Substitutions in a minibinder against a BrnT family toxin

The target is a BrnT family toxin from Alphaproteobacteria.

Target sequence: MEFEWDEAKDRANRAKHGIGFEEAARVFLAAHVTVAARPGPDGEARWKVLGPLKRGMIAAVIHTDRQGRIRIISARPAKRRERRIYYGTDSPGQT

Starting binder sequence: QPELPYVFVRFLDILGGRAFYVEINYDVKSRTASWRVRGVETPEERAAAEAVIARANAISMEDIVKAAEEDDDDQ

Predicted structure:
Amino acid sequence: MEFEWDEAKDRANRAKHGIGFEEAARVFLAAHVTVAARPGPDGEARWKVLGPLKRGMIAAVIHTDRQGRIRIISARPAKRRERRIYYGTDSPGQT
Amino acid sequence: QPELPYVFVRFLDILGGRAFYVEINYDVKSRTASWRVRGVETPEERAAAEAVIARANAISMEDIVKAAEEDDDDQ
């Protein structure tokens, strides 16, 4: 599985959400859920991957597929609805 | 896009270094879903896939549709 991204977007995402794209890519390597996302500006299909990062935080990672490569576009903490999709209910036992 | 004709969801799991997955295509107009299981070869993998299907059945189709329509980070 191969990943790519824009390094300037990676830096901006780290500044904004505390999540680097190298870390976000790890979501694809464990159990995860993929749903459709809004298309990009050019109508390019985008996907939203929901899966755990450190300490069990569920991330939402937006990507597109480029001939078998995964191009990461953004990564952020999942919202409540997205966590419900991942878990099948509301998040268990929050700290 | 306020209404999608289909919403795709894929649950991917890894067992013994092998990926398997359960795919759902939800038809928004007819409110029906079709299921597909891929990568299952062993009884152990089948039991795991059945557990994933059970979890997927607990998810509201409205949540799947709304998540696909929901603005992502800085839409």
């Amino acid at each position: 599985m191969e990943f790519e991204w824009d390094e300037a977007k990676d830096r901006a995402n780290r500044a904004k959400h505390g999540i680097g794209f190298e870390e976000a890519a790890r979501v694809f390597l464990a159990a995860h859920v993929t749903v459709a996302a809004r298309p990009g500006p050019d109508g390019e299909a985008r996907w939203k991957v929901l899966g755990p990062l450190k300490r069990g935080m569920i991330a939402a990672v937006i990507h597109t597929d480029r001939q078998g490569r995964i191009r990461i576009i953004s990564a952020r903490p999942a919202k409540r609805r997205e966590r419900r999709i991942y878990y099948g209910t509301d998040s268990p036992g929050q700290t | 896009q306020p209404e999608l004709p289909y919403v795709f969801v894929r649950f991917l799991d890894i067992l013994g270094g092998r990926a398997f997955y359960v795919e759902i295509n939800y038809d928004v107009k007819s409110r029906t879903a079709s299921w597909r299981v891929r990568g299952v070869e062993t009884p152990e993998e089948r039991a795991a896939a059945e557990a994933v299907i059970a979890r997927a059945n607990a998810i509201s189709m409205e949540d799947i549709v709304k998540a696909a329509e929901e603005d992502d980070d800085d839409q």

All structures and binding effects described here are computed, not measured.

The first candidate is I14E/A68V. In the starting binder, I14 on strand 1 rests against target A30, and A68 on helix 2 grazes target A36, A37 and R38. Under I14E/A68V, predicted affinity goes down. V68 meets target A36, but E14 has no stable partner, and the binder shifts, losing contacts from its F8, V9 and R10. Either substitution could be disturbing the strand's alignment.

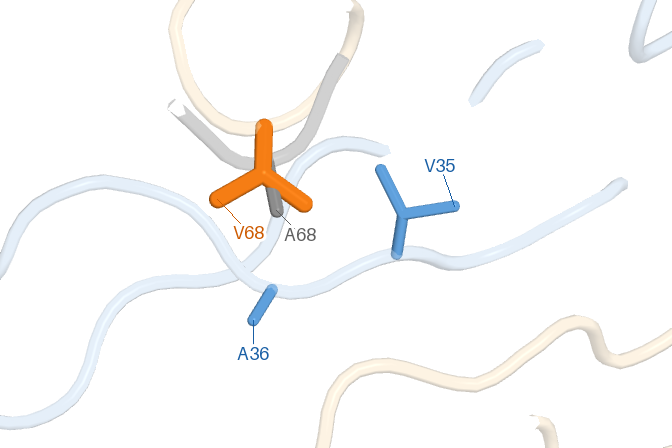
A68V beside target V35 and A36, with the old side chain gray, the new one orange and target residues blue. Here and below, any dashes link polar atoms that lie close in one sampled model; some don't hold up in repeat predictions, and the text doesn't count them.

D74H changes a binder loop residue that has no lasting contact with the target. With this variant, the binder is predicted to bind about as before, and the incumbent stays. H74 also finds no partner, which probably explains the indifference.

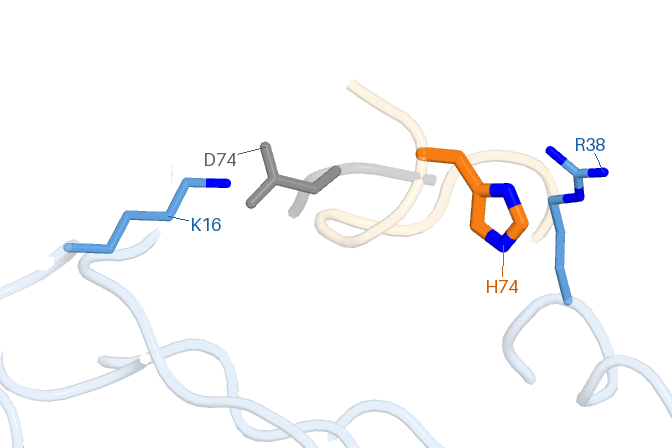
D74H with target K16 and R38.

A68L/D74K replaces the alanine grazing target A36 to R38, along with the same unengaged aspartate. When the pair is introduced, the modelled complex is weaker. The binder cannot be placed reliably, so contacts offer no explanation, though both candidates that enlarge A68 are consistent with limited room there.

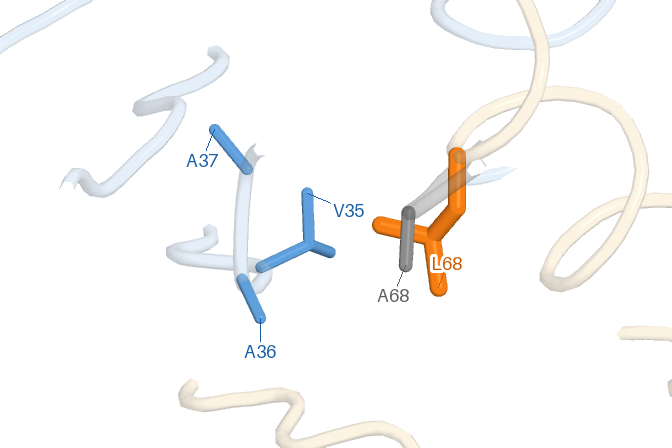
A68L with target V35, A36 and A37.

A67V/D73A alters a helix 2 alanine whose backbone hydrogen-bonds to target K48, and a loop aspartate that engages target K16 and H17. The sequence containing both is predicted to bind more tightly and becomes the incumbent. V67 keeps the backbone bond and nestles among target K48, R81, E82 and I85, while A73 loses its partners. Added nonpolar packing may outweigh the lost polar contacts, but neither substitution is tested alone.

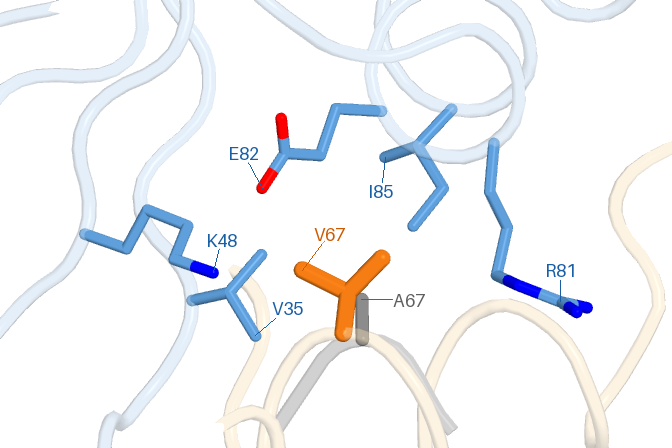
A67V among target V35, K48, R81, E82 and I85.

I59V shortens a binder loop residue lying against target I85 and G88. Predicted affinity stays about level with the incumbent, which is retained. V59 no longer reaches G88 but still meets I85, suggesting that the extra carbon is dispensable.

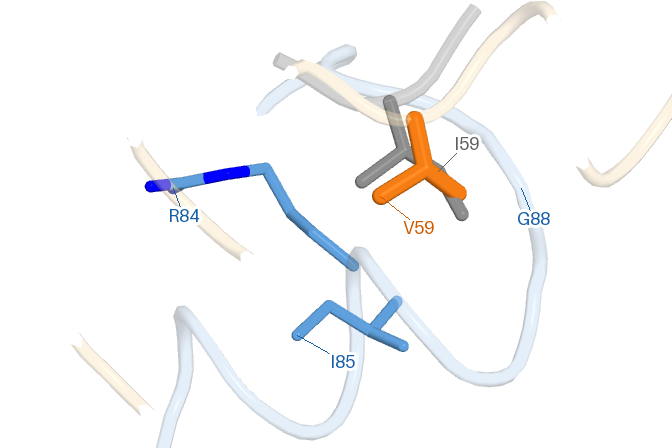
I59V with target R84, I85 and G88.

R10H/E70H changes a strand 1 residue paired through its backbone with target T34, and a loop glutamate that forms salt bridges with target K48, R76 and K79. Under these substitutions, computed affinity falls. H10 loses the strand pairing, and H70 has only a hydrogen bond to target K79. Either loss could be responsible.

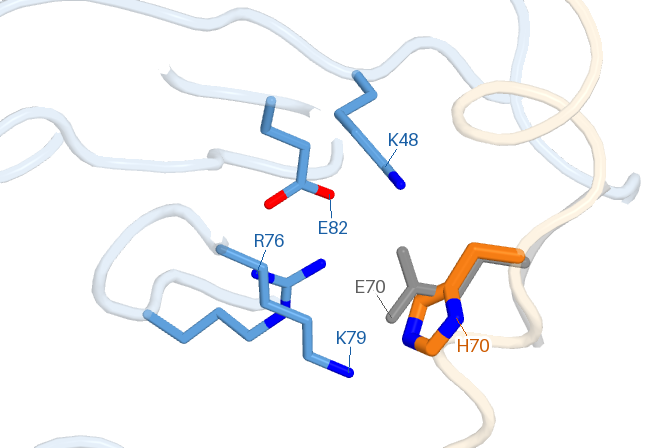
E70H with target K48, R76, K79 and E82.

I59P/D63P replaces the isoleucine on target I85 and G88, and a helix 2 aspartate salt-bridged to target R81 and R84. With both prolines, the binder is expected to bind far more loosely. No dependable bound arrangement emerges. Proline restricts the backbone and lacks an amide hydrogen, so distortion of the loop or helix may compound the lost charge.

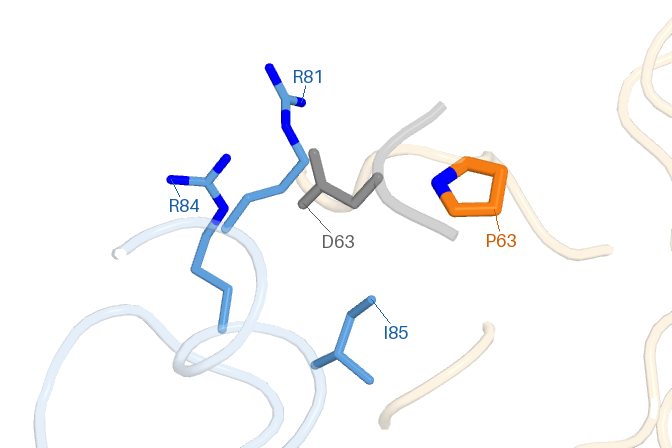
D63P laid onto the incumbent's pose, with target R81, R84 and I85.

L12T changes a strand 1 residue that lies against target H32 and pairs with its backbone. When L12T is introduced, the predicted complex is far tighter, and this candidate becomes the incumbent. T12 makes the same contacts, so they do not explain the gain. One possibility is that small, beta-branched threonine steadies the strand in its pairing conformation.

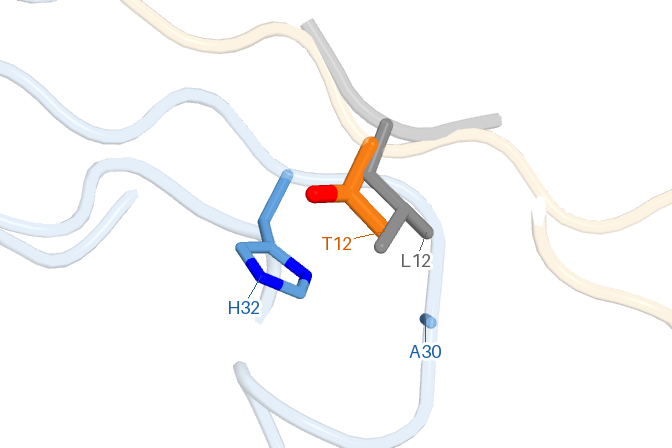
L12T beside target A30 and H32.

F11W enlarges the strand 1 ring that sits on target V33. The sequence containing it is predicted to bind more loosely. W11 still meets V33, but binder D63 no longer packs against target R81, hinting that the bulkier ring displaces helix 2.

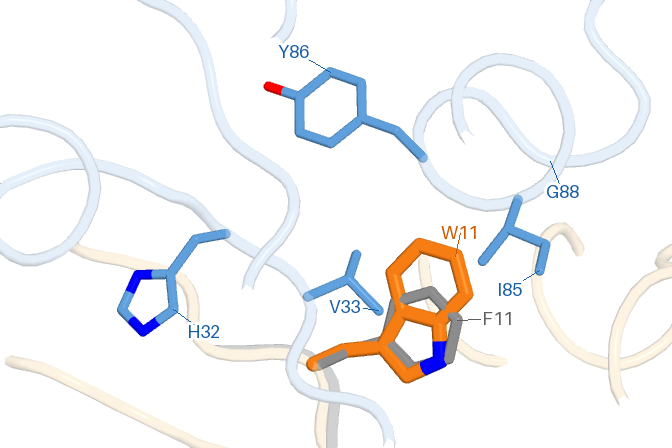
F11W with target H32, V33, I85, Y86 and G88.

A58R/I59V changes a helix 1 alanine that skims target G88 and T89, and again trims the isoleucine on target I85 and G88. Predicted affinity improves over the incumbent, and both substitutions are carried forward. R58 hydrogen-bonds to the backbone of target G88, while V59 stays on target I85. Since I59V alone is neutral in an earlier background, arginine's reach is the likelier source of the gain.

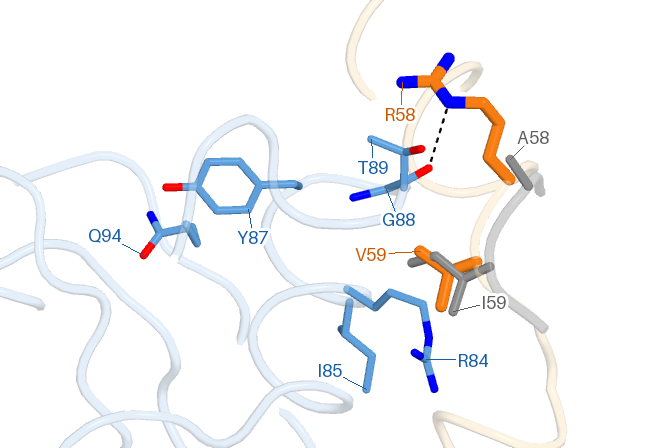
A58R/I59V with target R84, I85, Y87, G88, T89 and Q94.

D63Y replaces the aspartate that bridges target R81 and R84 and touches target I85. Under D63Y, modelled affinity goes down. Y63 lies against both arginines and hydrogen-bonds to R84, but the salt bridges are gone. This basic patch apparently prefers a negative charge to an aromatic surface.

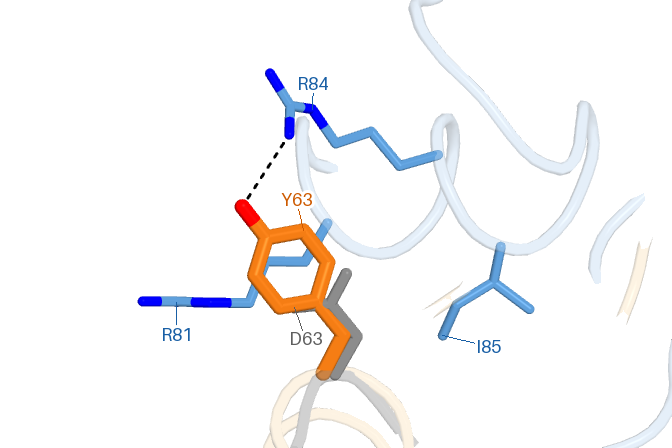
D63Y with target R81, R84 and I85.

T12H replaces the threonine paired with target H32. With histidine there, the binder is predicted to hold the target more loosely. H12 keeps those contacts and adds a hydrogen bond to target T34, but binder F8 loses its backbone bond to target A36, and binder I14 leaves target L29. The local gain may cost a good fit at both ends of the strand.

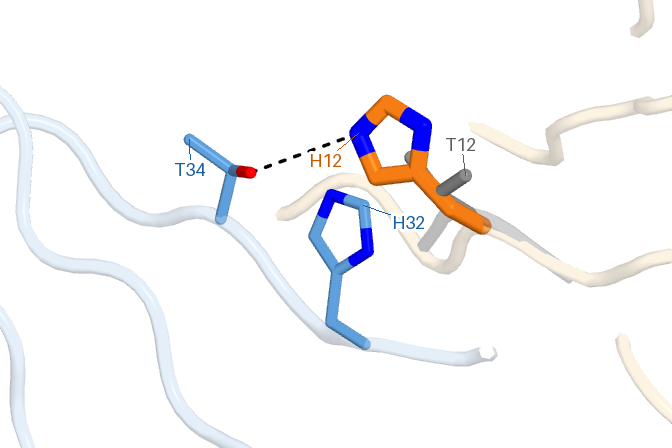
T12H beside target H32 and T34.

R10Y/R55S removes two binder arginines: R10 pairs with the backbone of target T34, while R55 on helix 1 bonds to the backbone of target Y86 and leans on target Y87. When both are replaced, the computed complex is far weaker. Y10 keeps the pairing and packs against target T34 and W47, and S55 bonds to the target Y87 backbone. Binder F8 loses target W47, and binder D74 loses target K16 and H17. Tyrosine may displace F8, or serine may be too short to replace arginine's packing.

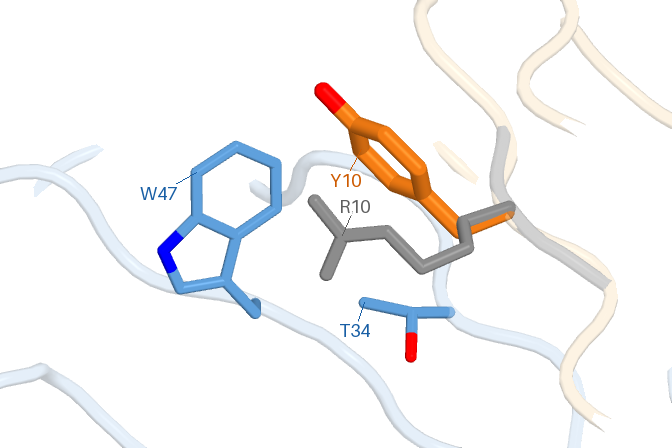
R10Y with target T34 and W47.

S34R/V59E changes a strand 3 serine with no regular target partner, and the valine on target I85. The sequence containing them is expected to bind much more loosely. Neither new residue engages the target, and binder R58 loses its bond to target G88. A carboxylate probably suits this nonpolar spot poorly, although S34R may contribute.

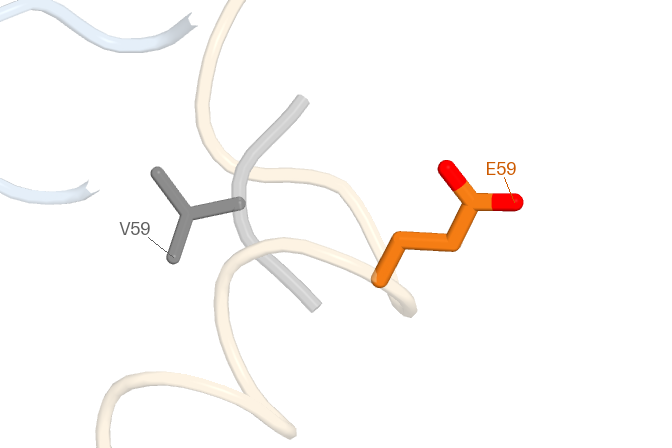
V59E, with the old binder laid onto the new pose and no target residue close enough to draw.

T12L/S34E restores leucine at the position paired with target H32 and makes the binder's unengaged serine acidic. Predicted affinity is diminished versus the incumbent. L12 retains the H32 contacts and E34 makes none, while binder I14 slips off target L29. This fits a preference for threonine at position 12, though the two effects are not separated.

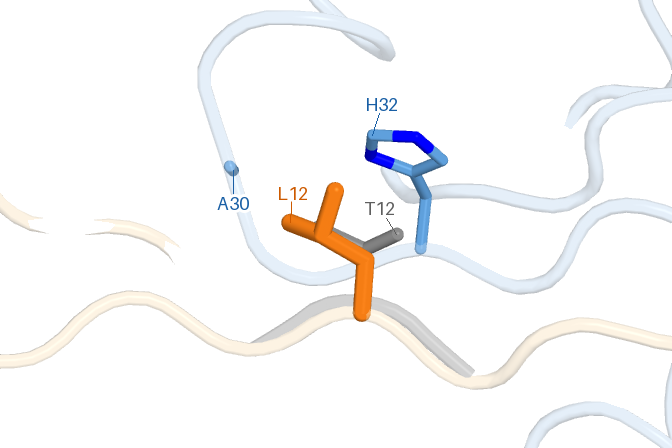
T12L beside target A30 and H32.

V67H/D71E changes the valine seated among target K48, R81, E82 and I85, and a loop aspartate that brushes target R38. Under this pair, predicted affinity drops. H67 hydrogen-bonds to target K48 and E82 but leaves R81, and E71 remains peripheral. Binder E70 trades its salt bridge with target K48 for one with R81. Histidine may fit the site less snugly than compact valine.

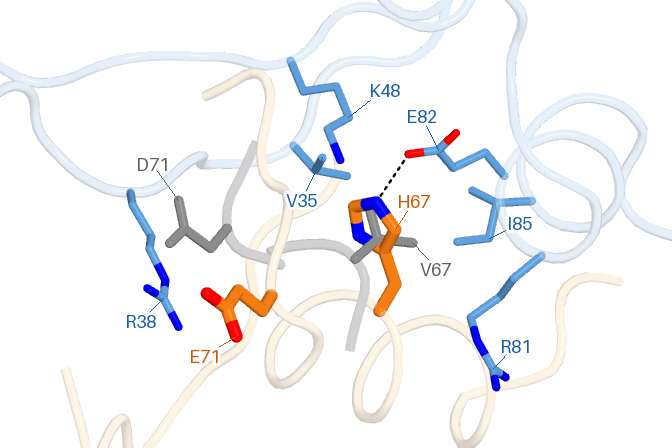
V67H/D71E with target V35, R38, K48, R81, E82 and I85.

V9Y/D13Y alters strand 1, where V9 rests on target V35 and D13 just reaches target A31. When both tyrosines are introduced, the modelled complex is much weaker. Y9 contacts target V33 and I85 instead of V35, while Y13 stays marginal. A large ring at position 9 may be hard to accommodate, but its effect is not isolated.

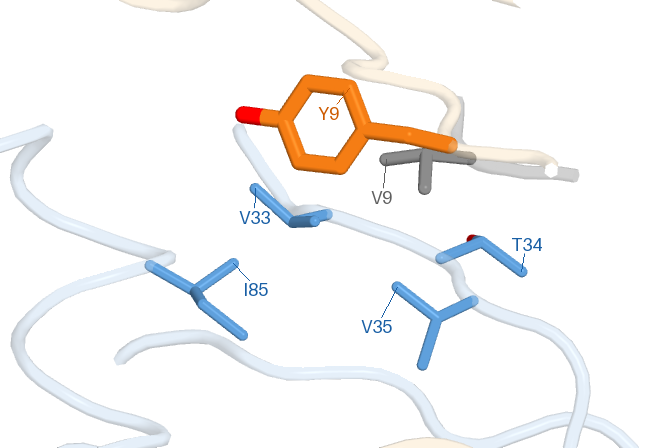
V9Y with target V33, T34, V35 and I85.

T12K/V59E puts charges at the positions touching target H32 and I85. The sequence containing them is predicted to bind far more loosely. K12 keeps the H32 contacts and bonds to the backbone of target F28, but binder I14 loses target L29. E59 again disengages, and binder R58 loses target G88. Both patterns echo earlier candidates, so both substitutions may contribute.

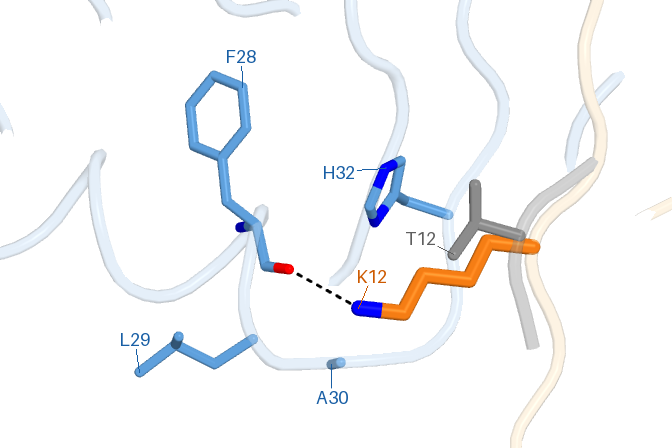
T12K with target F28, L29, A30 and H32.

The best design overall carries L12T/A58R/I59V/A67V/D73A and is predicted to bind far more tightly than the start, with a confidently modelled interface.

Final binder sequence: QPELPYVFVRFTDILGGRAFYVEINYDVKSRTASWRVRGVETPEERAAAEAVIARANRVSMEDIVKVAEEDDADQ

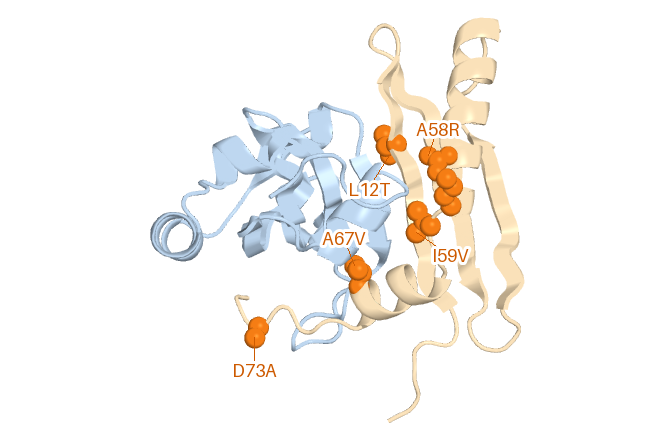
The final complex, with the target pale blue, the binder pale orange and side chains that differ from the start as orange spheres.

The predictions favor a binder strand whose positions 8, 10 and 12 pair with the backbone of target A36, T34 and H32. Nonpolar binder residues F8, V9, F11 and I14 cover target W47, V35, V33 and the L29 and A30 pair, respectively. Threonine is the best residue tried at position 12, and larger side chains along this strand generally fare worse.

Around target I85, the predictions favor compact nonpolar residues at binder positions 59 and 67, with binder R55 and R58 reaching the target backbone at Y86 and G88. Binder acids complement the target's basic surface: D63 meets R81 and R84, E70 and D72 share K48 and reach K79 and R76, and D74 meets K16. The predictions argue against tryptophan at binder position 11 and tyrosine at 63. On the less certain evidence of paired substitutions, they also discourage glutamate at 59, prolines at 59 and 63, added bulk at 68 and loss of the acid at 70.